The target is the transcriptional regulator MraZ from Litoribacter.

Target sequence: MANFLSTFECKLDAKGRLVLPAKFKAALPEVQGGELILNLDKSGCVEIHVANDYQRRIGAKISNLDEFDPKAKALRRVLMARVSEVELDSAGRMLVPKNVLVHAGIDREAVLVGVGRYIEMWSPERFKESQNSLSEEEEAELIAKYLSQ

Starting binder: QSPEEIRREIRDFLNGLKDSDWTPDEYFHTFQQAYGMEDISPAARAALRRMFLAELAKHPVRLAAQ

Here is the predicted structure of the unmutated complex.
């Protein structure tokens, strides 16, 4: 099971390709190769998942939505429209689709943050804003609530 | 580990990325991340950078405008 840790500032080329840092590549499952899922998160980041792990945890739930309920069909469409598949090439690059870059506000630089089960990809500006999303008081309250003991 | 092994790794890296439009330092930054070489001494980094730039200069890669 993948455990992504560490934060990296990565460069994109003009085509939207970036090279996955070695520490993240080493955490990928050997058997499943380089297939990855990009998911557009409402927070303004892109989540990068191991494809088989995503399918097991999230994809299965989407597949179980009632196919005859119009609202469930609409939800499936909304969720799946946020998802893209990518593969790492022989150089360890992935091509980030233009719609993903536009949605996330990413140009030539991205911050990749390992958050355990997956990687978050942020524009540098939005990453800085996200680090300020909790007040010091709020952070202390949440640490006490979830992480004490 | 050996200088010859490092040069081979640099060439393999550049062969896979020859159509990128990065500057030389962006190529070097990316190489360090791709091979896990971010946490080396300043002296080792300087030596690695010199070796990397020498290999880059021989390689037909596309460089970004300054």

All structures and binding outcomes described here are computed predictions, not measurements.

## Design 1

What does L17N+Y35N do? In the binder's first helix, Leu17 packs against the target's Val19, Ala91 and Arg93, while Tyr35, in the second, grazes target Ala22.

The pair comes out ahead in the prediction and becomes the working design. Asn17 only brushes target Val19 and Arg93, and Asn35 still grazes Ala22. Binder Ser20 trades its hydrogen bond to target Asp13 for a backbone bond to Ala14, and binder Asp21 loses a hydrogen bond and a salt bridge. These changes do not explain the gain.

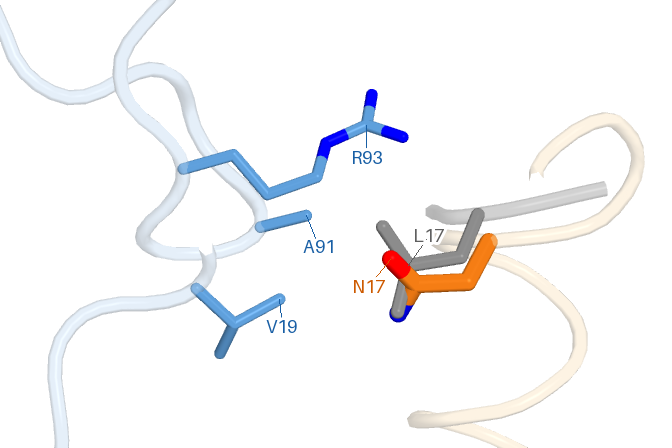
L17N beside target Val19, Ala91 and Arg93, with the old side chain gray, the new one orange and target residues blue. The close-ups each come from a single predicted structure, whose polar contacts are dashed; the text counts only contacts that most of the models share.

## Design 2

Binder Gln33 packs on target Phe8 and Pro21 and hydrogen-bonds to the backbones of Glu9 and Ala22. Its neighbor Ala34 lightly touches target Val19 and Ala22. How does Q33N+A34K fare?

Computed binding goes down sharply, and no reliable bound arrangement emerges. A long, charged lysine may fit poorly beside those nonpolar residues, though the pair cannot separate the two mutations.

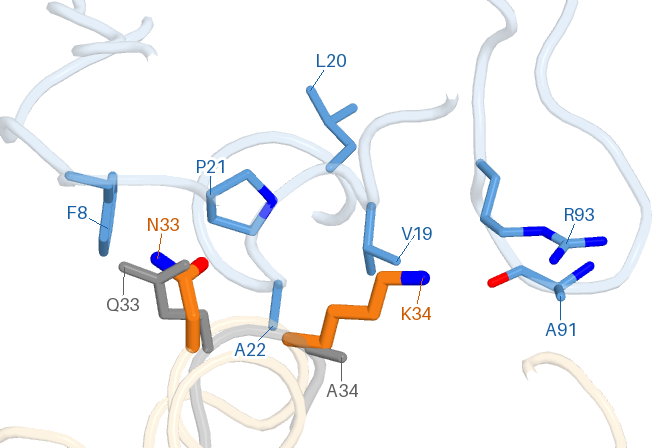
Q33N+A34K laid onto the earlier pose, near target Phe8, Val19, Pro21 and Ala22.

## Design 3

What about E26I+A34L? Glu26, in the binder's second helix, packs on target Lys11 and forms a salt bridge with Arg108, while Ala34 skims the target.

This scores far below the working design, with its placement uncertain. Isoleucine cannot pair with arginine's charge, and leucine may crowd position 34.

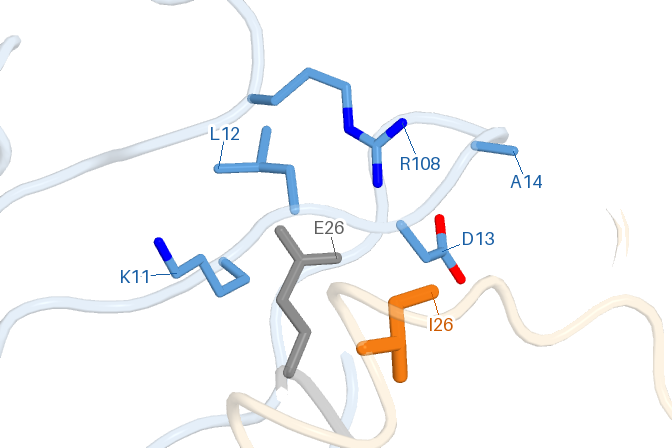
E26I laid onto the earlier pose, near target Lys11 and Arg108.

## Design 4

Binder loop residue Asp21 rests on target Ala14 and makes a backbone hydrogen bond with Arg108. His29, in the second helix, bonds to the backbone of target Glu9 and packs on Lys11. What follows from D21N+H29F?

The design is predicted to bind much more weakly. Asn21 hardly reaches target Ala14, and Phe29 packs on Glu9 and Lys11 without a hydrogen bond, which its ring cannot supply. Losing either polar contact could matter.

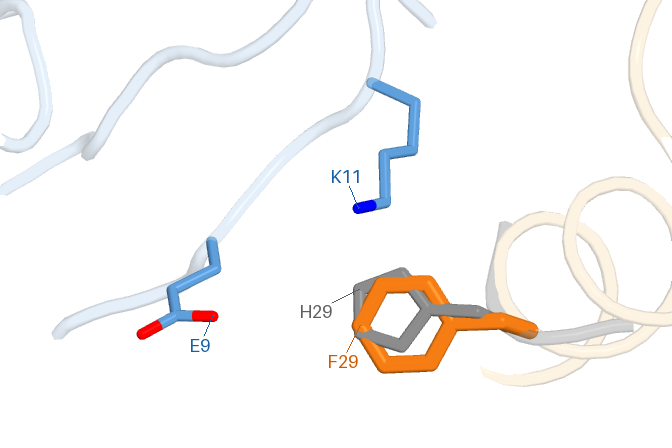
H29F beside target Glu9 and Lys11.

## Design 5

How does W22N+D39K compare? Both sit in binder loops: Trp22 lies across target Lys11, Leu12 and Asp13 and bonds to the Leu12 backbone, while Asp39 pairs with target Lys23.

It falls far behind in the prediction, without a dependable pose. Asparagine lacks tryptophan's broad packing surface, and the charge reversal may repel target Lys23.

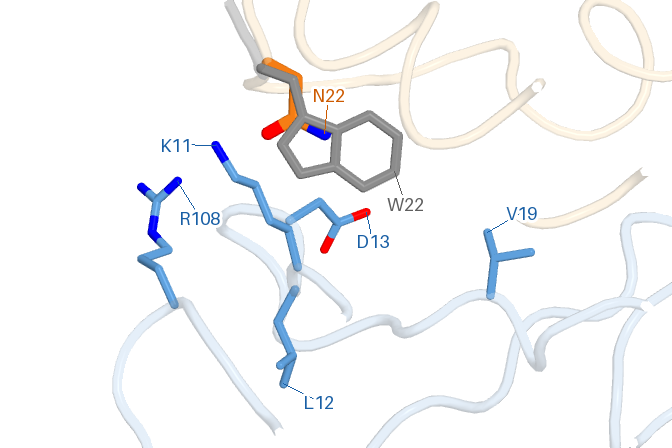
W22N near target Lys11, Leu12 and Asp13.

## Design 6

Binder Ala34 grazes target Val19 and Ala22, and Gly36, in the following loop, grazes Ala22 too. What is the effect of A34V+G36V?

Computed binding drops steeply, and the model cannot place the binder with confidence. Branched valines may need more room than is available, or the loop may depend on glycine's flexibility.

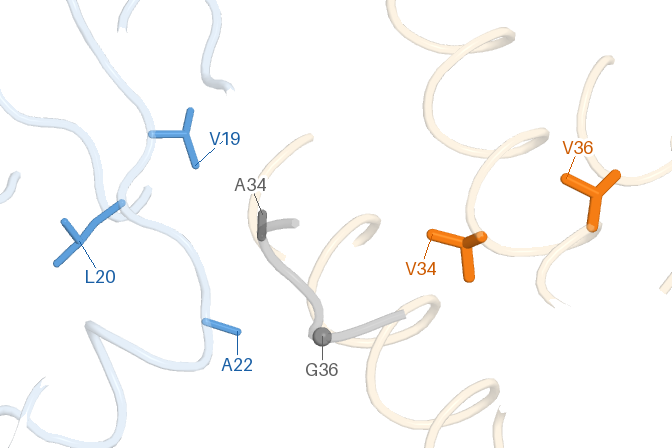
A34V+G36V laid onto the earlier pose, near target Val19, Leu20 and Ala22.

## Design 7

What happens with N35Y+M37Y? Binder Asn35 just reaches target Ala22, and loop residue Met37 makes no lasting target contact.

The prediction is about level, so the working design stays. Tyr35 still only grazes target Ala22 and Tyr37 finds no steady partner, suggesting that both rings lie outside the main interface.

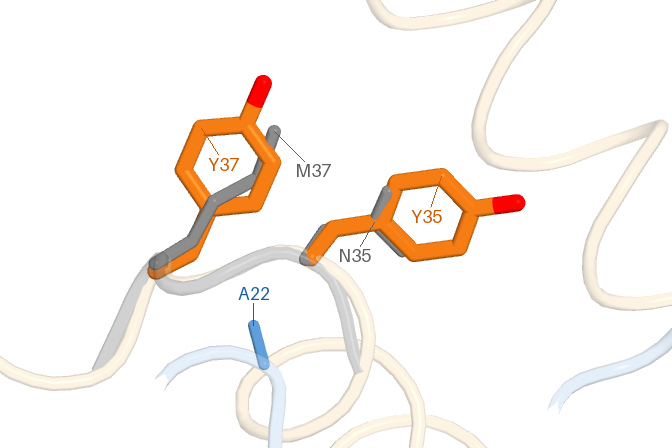
N35Y+M37Y near target Ala22.

## Design 8

Binder Asn17 brushes target Val19 and Arg93, while Gln33 packs on Phe8 and Pro21 and bonds to Glu9 and Ala22. Where does N17V+Q33N land?

It is predicted to bind more tightly and becomes the working design. Val17 packs on target Arg93, and Asn33 keeps everything except the Phe8 contact. Binder Asp19 gains a backbone hydrogen bond with target Arg17 but loses its salt bridge to Lys15. Binder Ser20 gives up its bond to target Ala14 for bonds to Asp13 and Arg93.

Valine may suit the nonpolar stem of arginine, although neither mutation is tested alone. Tolerance of Asn33 here makes A34K the likelier problem in design 2.

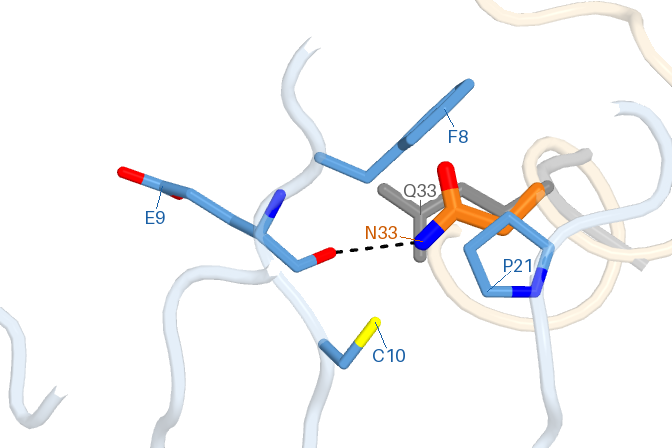
Q33N beside target Phe8, Glu9, Cys10 and Pro21.

## Design 9

What does E4R+E38D change? Glu4, in the binder's first helix, has no steady target contact, and loop residue Glu38 packs on target Phe8.

Computed binding holds roughly steady, and the pair is not kept. Arg4 finds no partner, and Asp38 still packs on target Phe8, so the shorter acid appears sufficient.

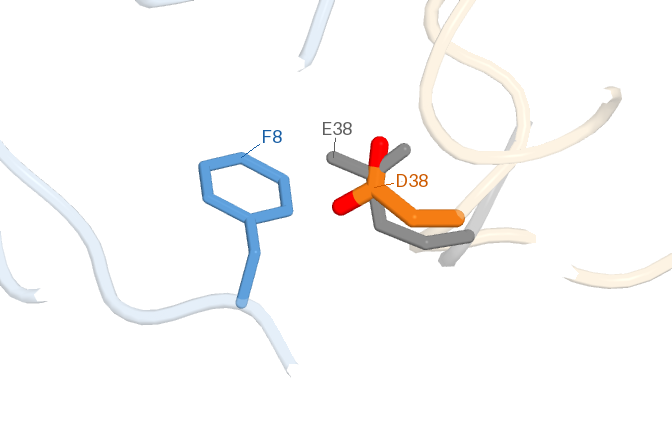
E38D beside target Phe8.

## Design 10

Binder loop residue Asp19 forms salt bridges with target Arg17 and Arg93, plus a backbone bond with Arg17. Binder Glu26 meets target Lys11 and Arg108. How does D19N+E26A do?

It scores far below the working design and yields no trustworthy pose. Removing two negative charges that face a basic surface is the likely cause.

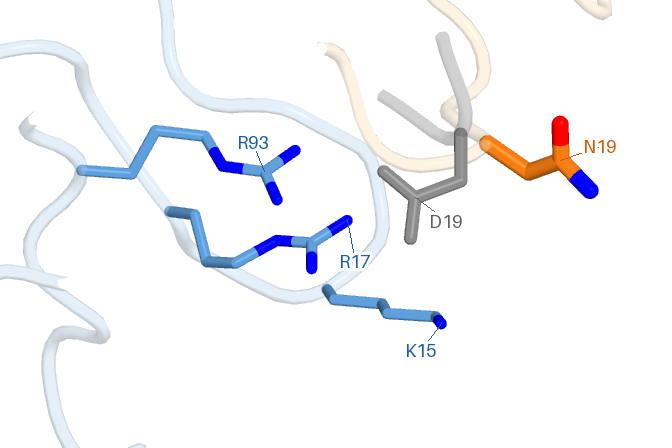
D19N laid onto the earlier pose, near target Lys15, Arg17 and Arg93.

## Design 11

What comes of W22F+N35Y? Binder Trp22 covers target Lys11 through Asp13 and bonds to the Leu12 backbone, whereas Asn35 skims Ala22.

Predicted binding is far weaker, with the binder's position unresolved. Tyr35 was tolerated in design 7, so suspicion falls on Phe22, which is smaller than tryptophan and lacks its ring NH.

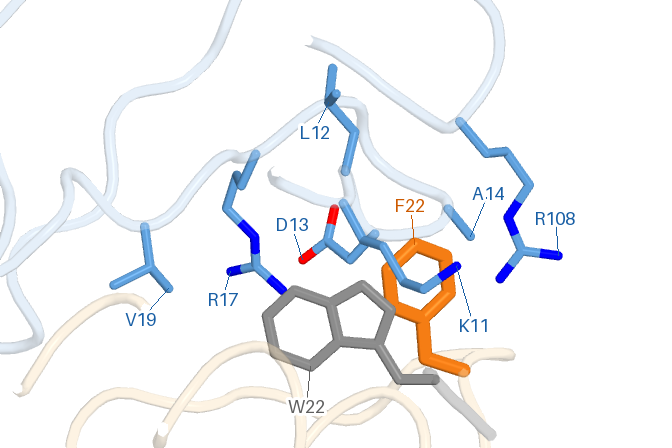
W22F near target Lys11, Leu12 and Asp13.

## Design 12

Neither Ser2, near the binder's N-terminus, nor Ala47, in its third helix, steadily touches the target. What does S2T+A47E do?

It scores about even with the working design, which is retained. Neither new side chain gains a lasting target contact, consistent with the unchanged result.

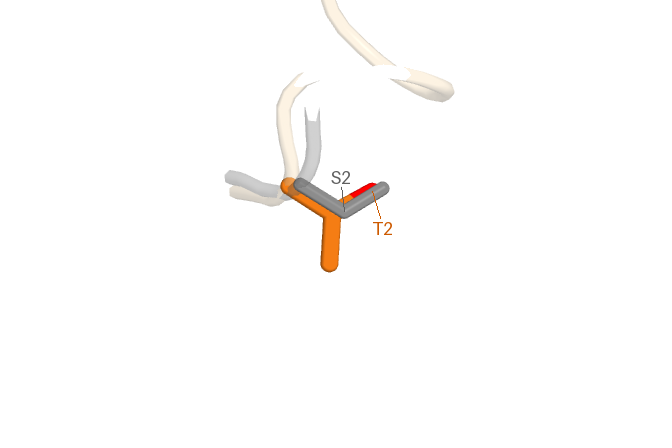
S2T, with no target residue close enough to draw.

## Design 13

How does S20R+N33R fare? Binder loop residue Ser20 bonds to target Asp13 and Arg93, while Asn33 bonds to Glu9 and Ala22 and packs on Pro21.

The pair comes out far behind in the prediction, and no convincing complex forms. Arginine may be too long for either site, and at position 20 it could repel target Arg93.

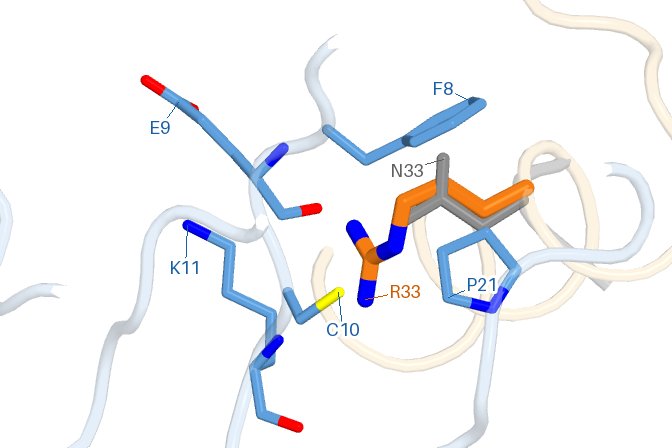
N33R laid onto the earlier pose, near target Phe8, Glu9, Cys10 and Pro21.

## Design 14

Binder Asn33 contacts target Glu9, Pro21 and Ala22, and Asn35 grazes Ala22. What results from N33L+N35L?

Computed binding is essentially unchanged, and the working design stands. Leu33 loses the bond to target Glu9, but packs on Phe8, Cys10 and Pro21 and keeps the backbone bond with Ala22. Leu35 remains peripheral. Nonpolar packing seems to offset the lost hydrogen bond.

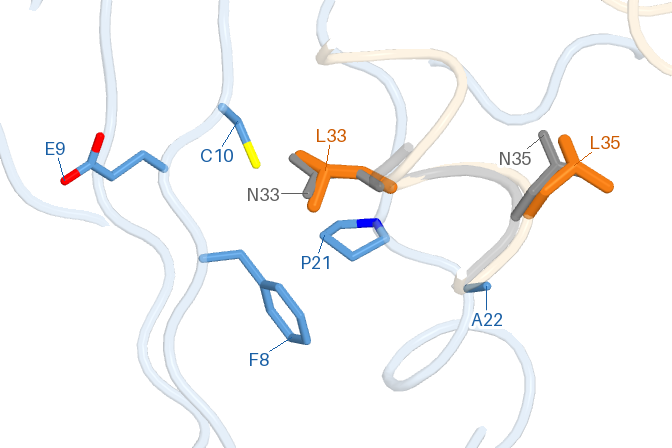
N33L+N35L beside target Phe8, Glu9, Cys10, Pro21 and Ala22.

## Design 15

What about S20E+E26I? Binder Ser20 bridges target Asp13 and Arg93, and Glu26 meets Lys11 and Arg108.

Computed binding goes down heavily, leaving the pose in doubt. Glu20 may crowd or repel target Asp13, while Ile26 removes an acid from a basic patch.

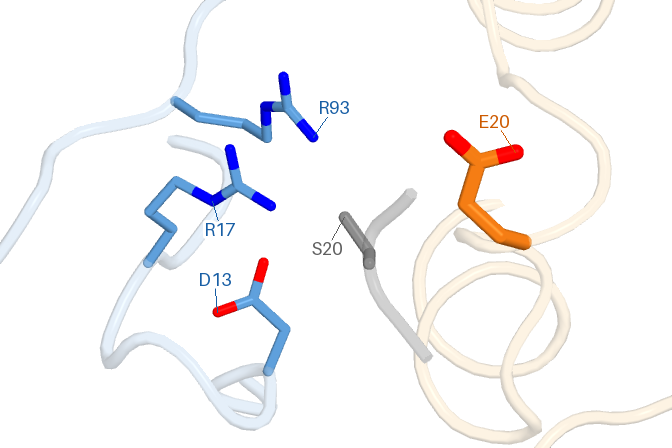
S20E laid onto the earlier pose, near target Asp13, Arg17 and Arg93.

## Design 16

Binder Val17 packs on target Arg93, while Glu26 packs on Lys11 and pairs with Arg108. How does V17Q+E26M compare?

It is predicted to bind far more weakly. Gln17 and Met26 keep the packing, but position 26 loses its salt bridge. Binder Asp21 picks up target Arg108 and Ala14, apparently without compensating. The missing charge is a plausible cause, though Gln17 may contribute.

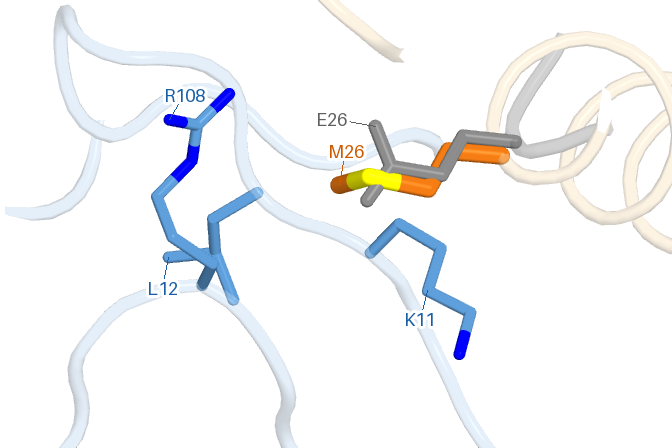
E26M beside target Lys11, Leu12 and Arg108.

## Design 17

What does Y27F+A57P do? Tyr27 and Ala57, in the binder's second and third helices, have no steady target contacts.

The pair scores above the working design and is kept. Neither new residue steadily touches the target, but binder Asp21 now packs on target Ala14 and bonds to its backbone, while sitting near the like-charged Asp13. The effect may be indirect, through the binder's shape, and the contacts do not settle it.

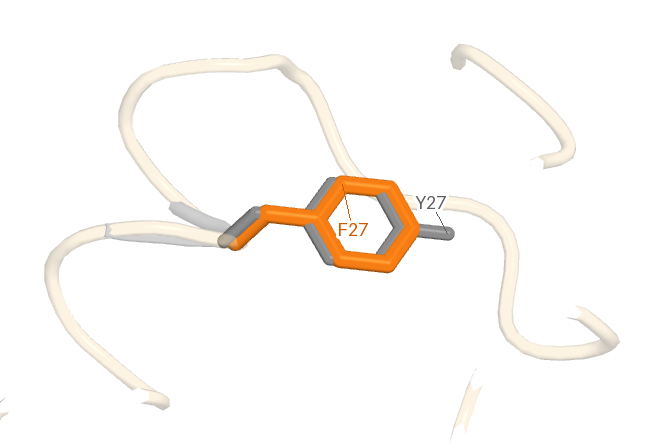
Y27F, with no target residue close enough to draw.

## What the predictions favor

Design 17 is the best overall and is predicted to bind far more tightly than the start, with a confidently modelled interface. Relative to the start, it carries L17V+Y27F+Q33N+Y35N+A57P.

Final binder: QSPEEIRREIRDFLNGVKDSDWTPDEFFHTFQNANGMEDISPAARAALRRMFLAELPKHPVRLAAQ

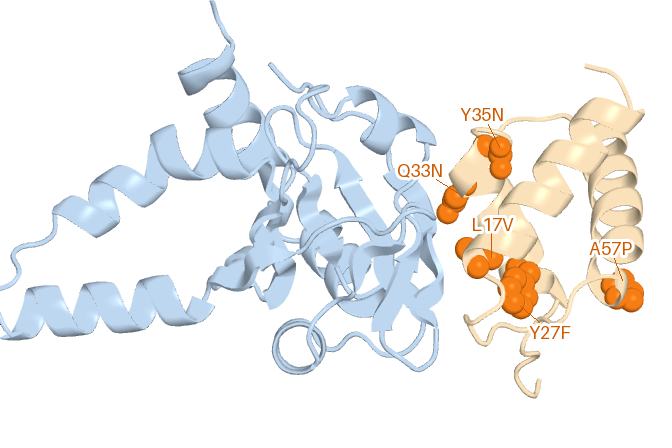
The final complex, with the target pale blue, the binder pale orange and side chains that differ from the start as orange spheres.

Because mutations came in pairs, single-position preferences are inferences. The predictions favor a binder loop with acidic Asp19 facing target Arg17 and Arg93, small polar Ser20 between Asp13 and Arg93, Asp21 against Ala14, and Trp22 spanning Lys11 through Asp13. Just before this loop, binder Val17 packs on target Arg93.

In the second helix, they favor glutamate at 26, near target Lys11 and Arg108, although its salt bridge is absent from the final model. Binder His29 supplies a hydrogen bond to the target's Glu9 backbone, and Thr30 packs on target Val19. Position 33 accepts glutamine, asparagine or leucine beside target Pro21, position 35 is permissive, and either acid at 38 packs on target Phe8.

The changes to avoid are those that accompanied large predicted losses: neutralizing the binder's acids at 19, 21 or 26, reversing the charge at 39, replacing Trp22 or His29, placing long charged side chains at 20 or arginine at 33, and enlarging Ala34 or Gly36.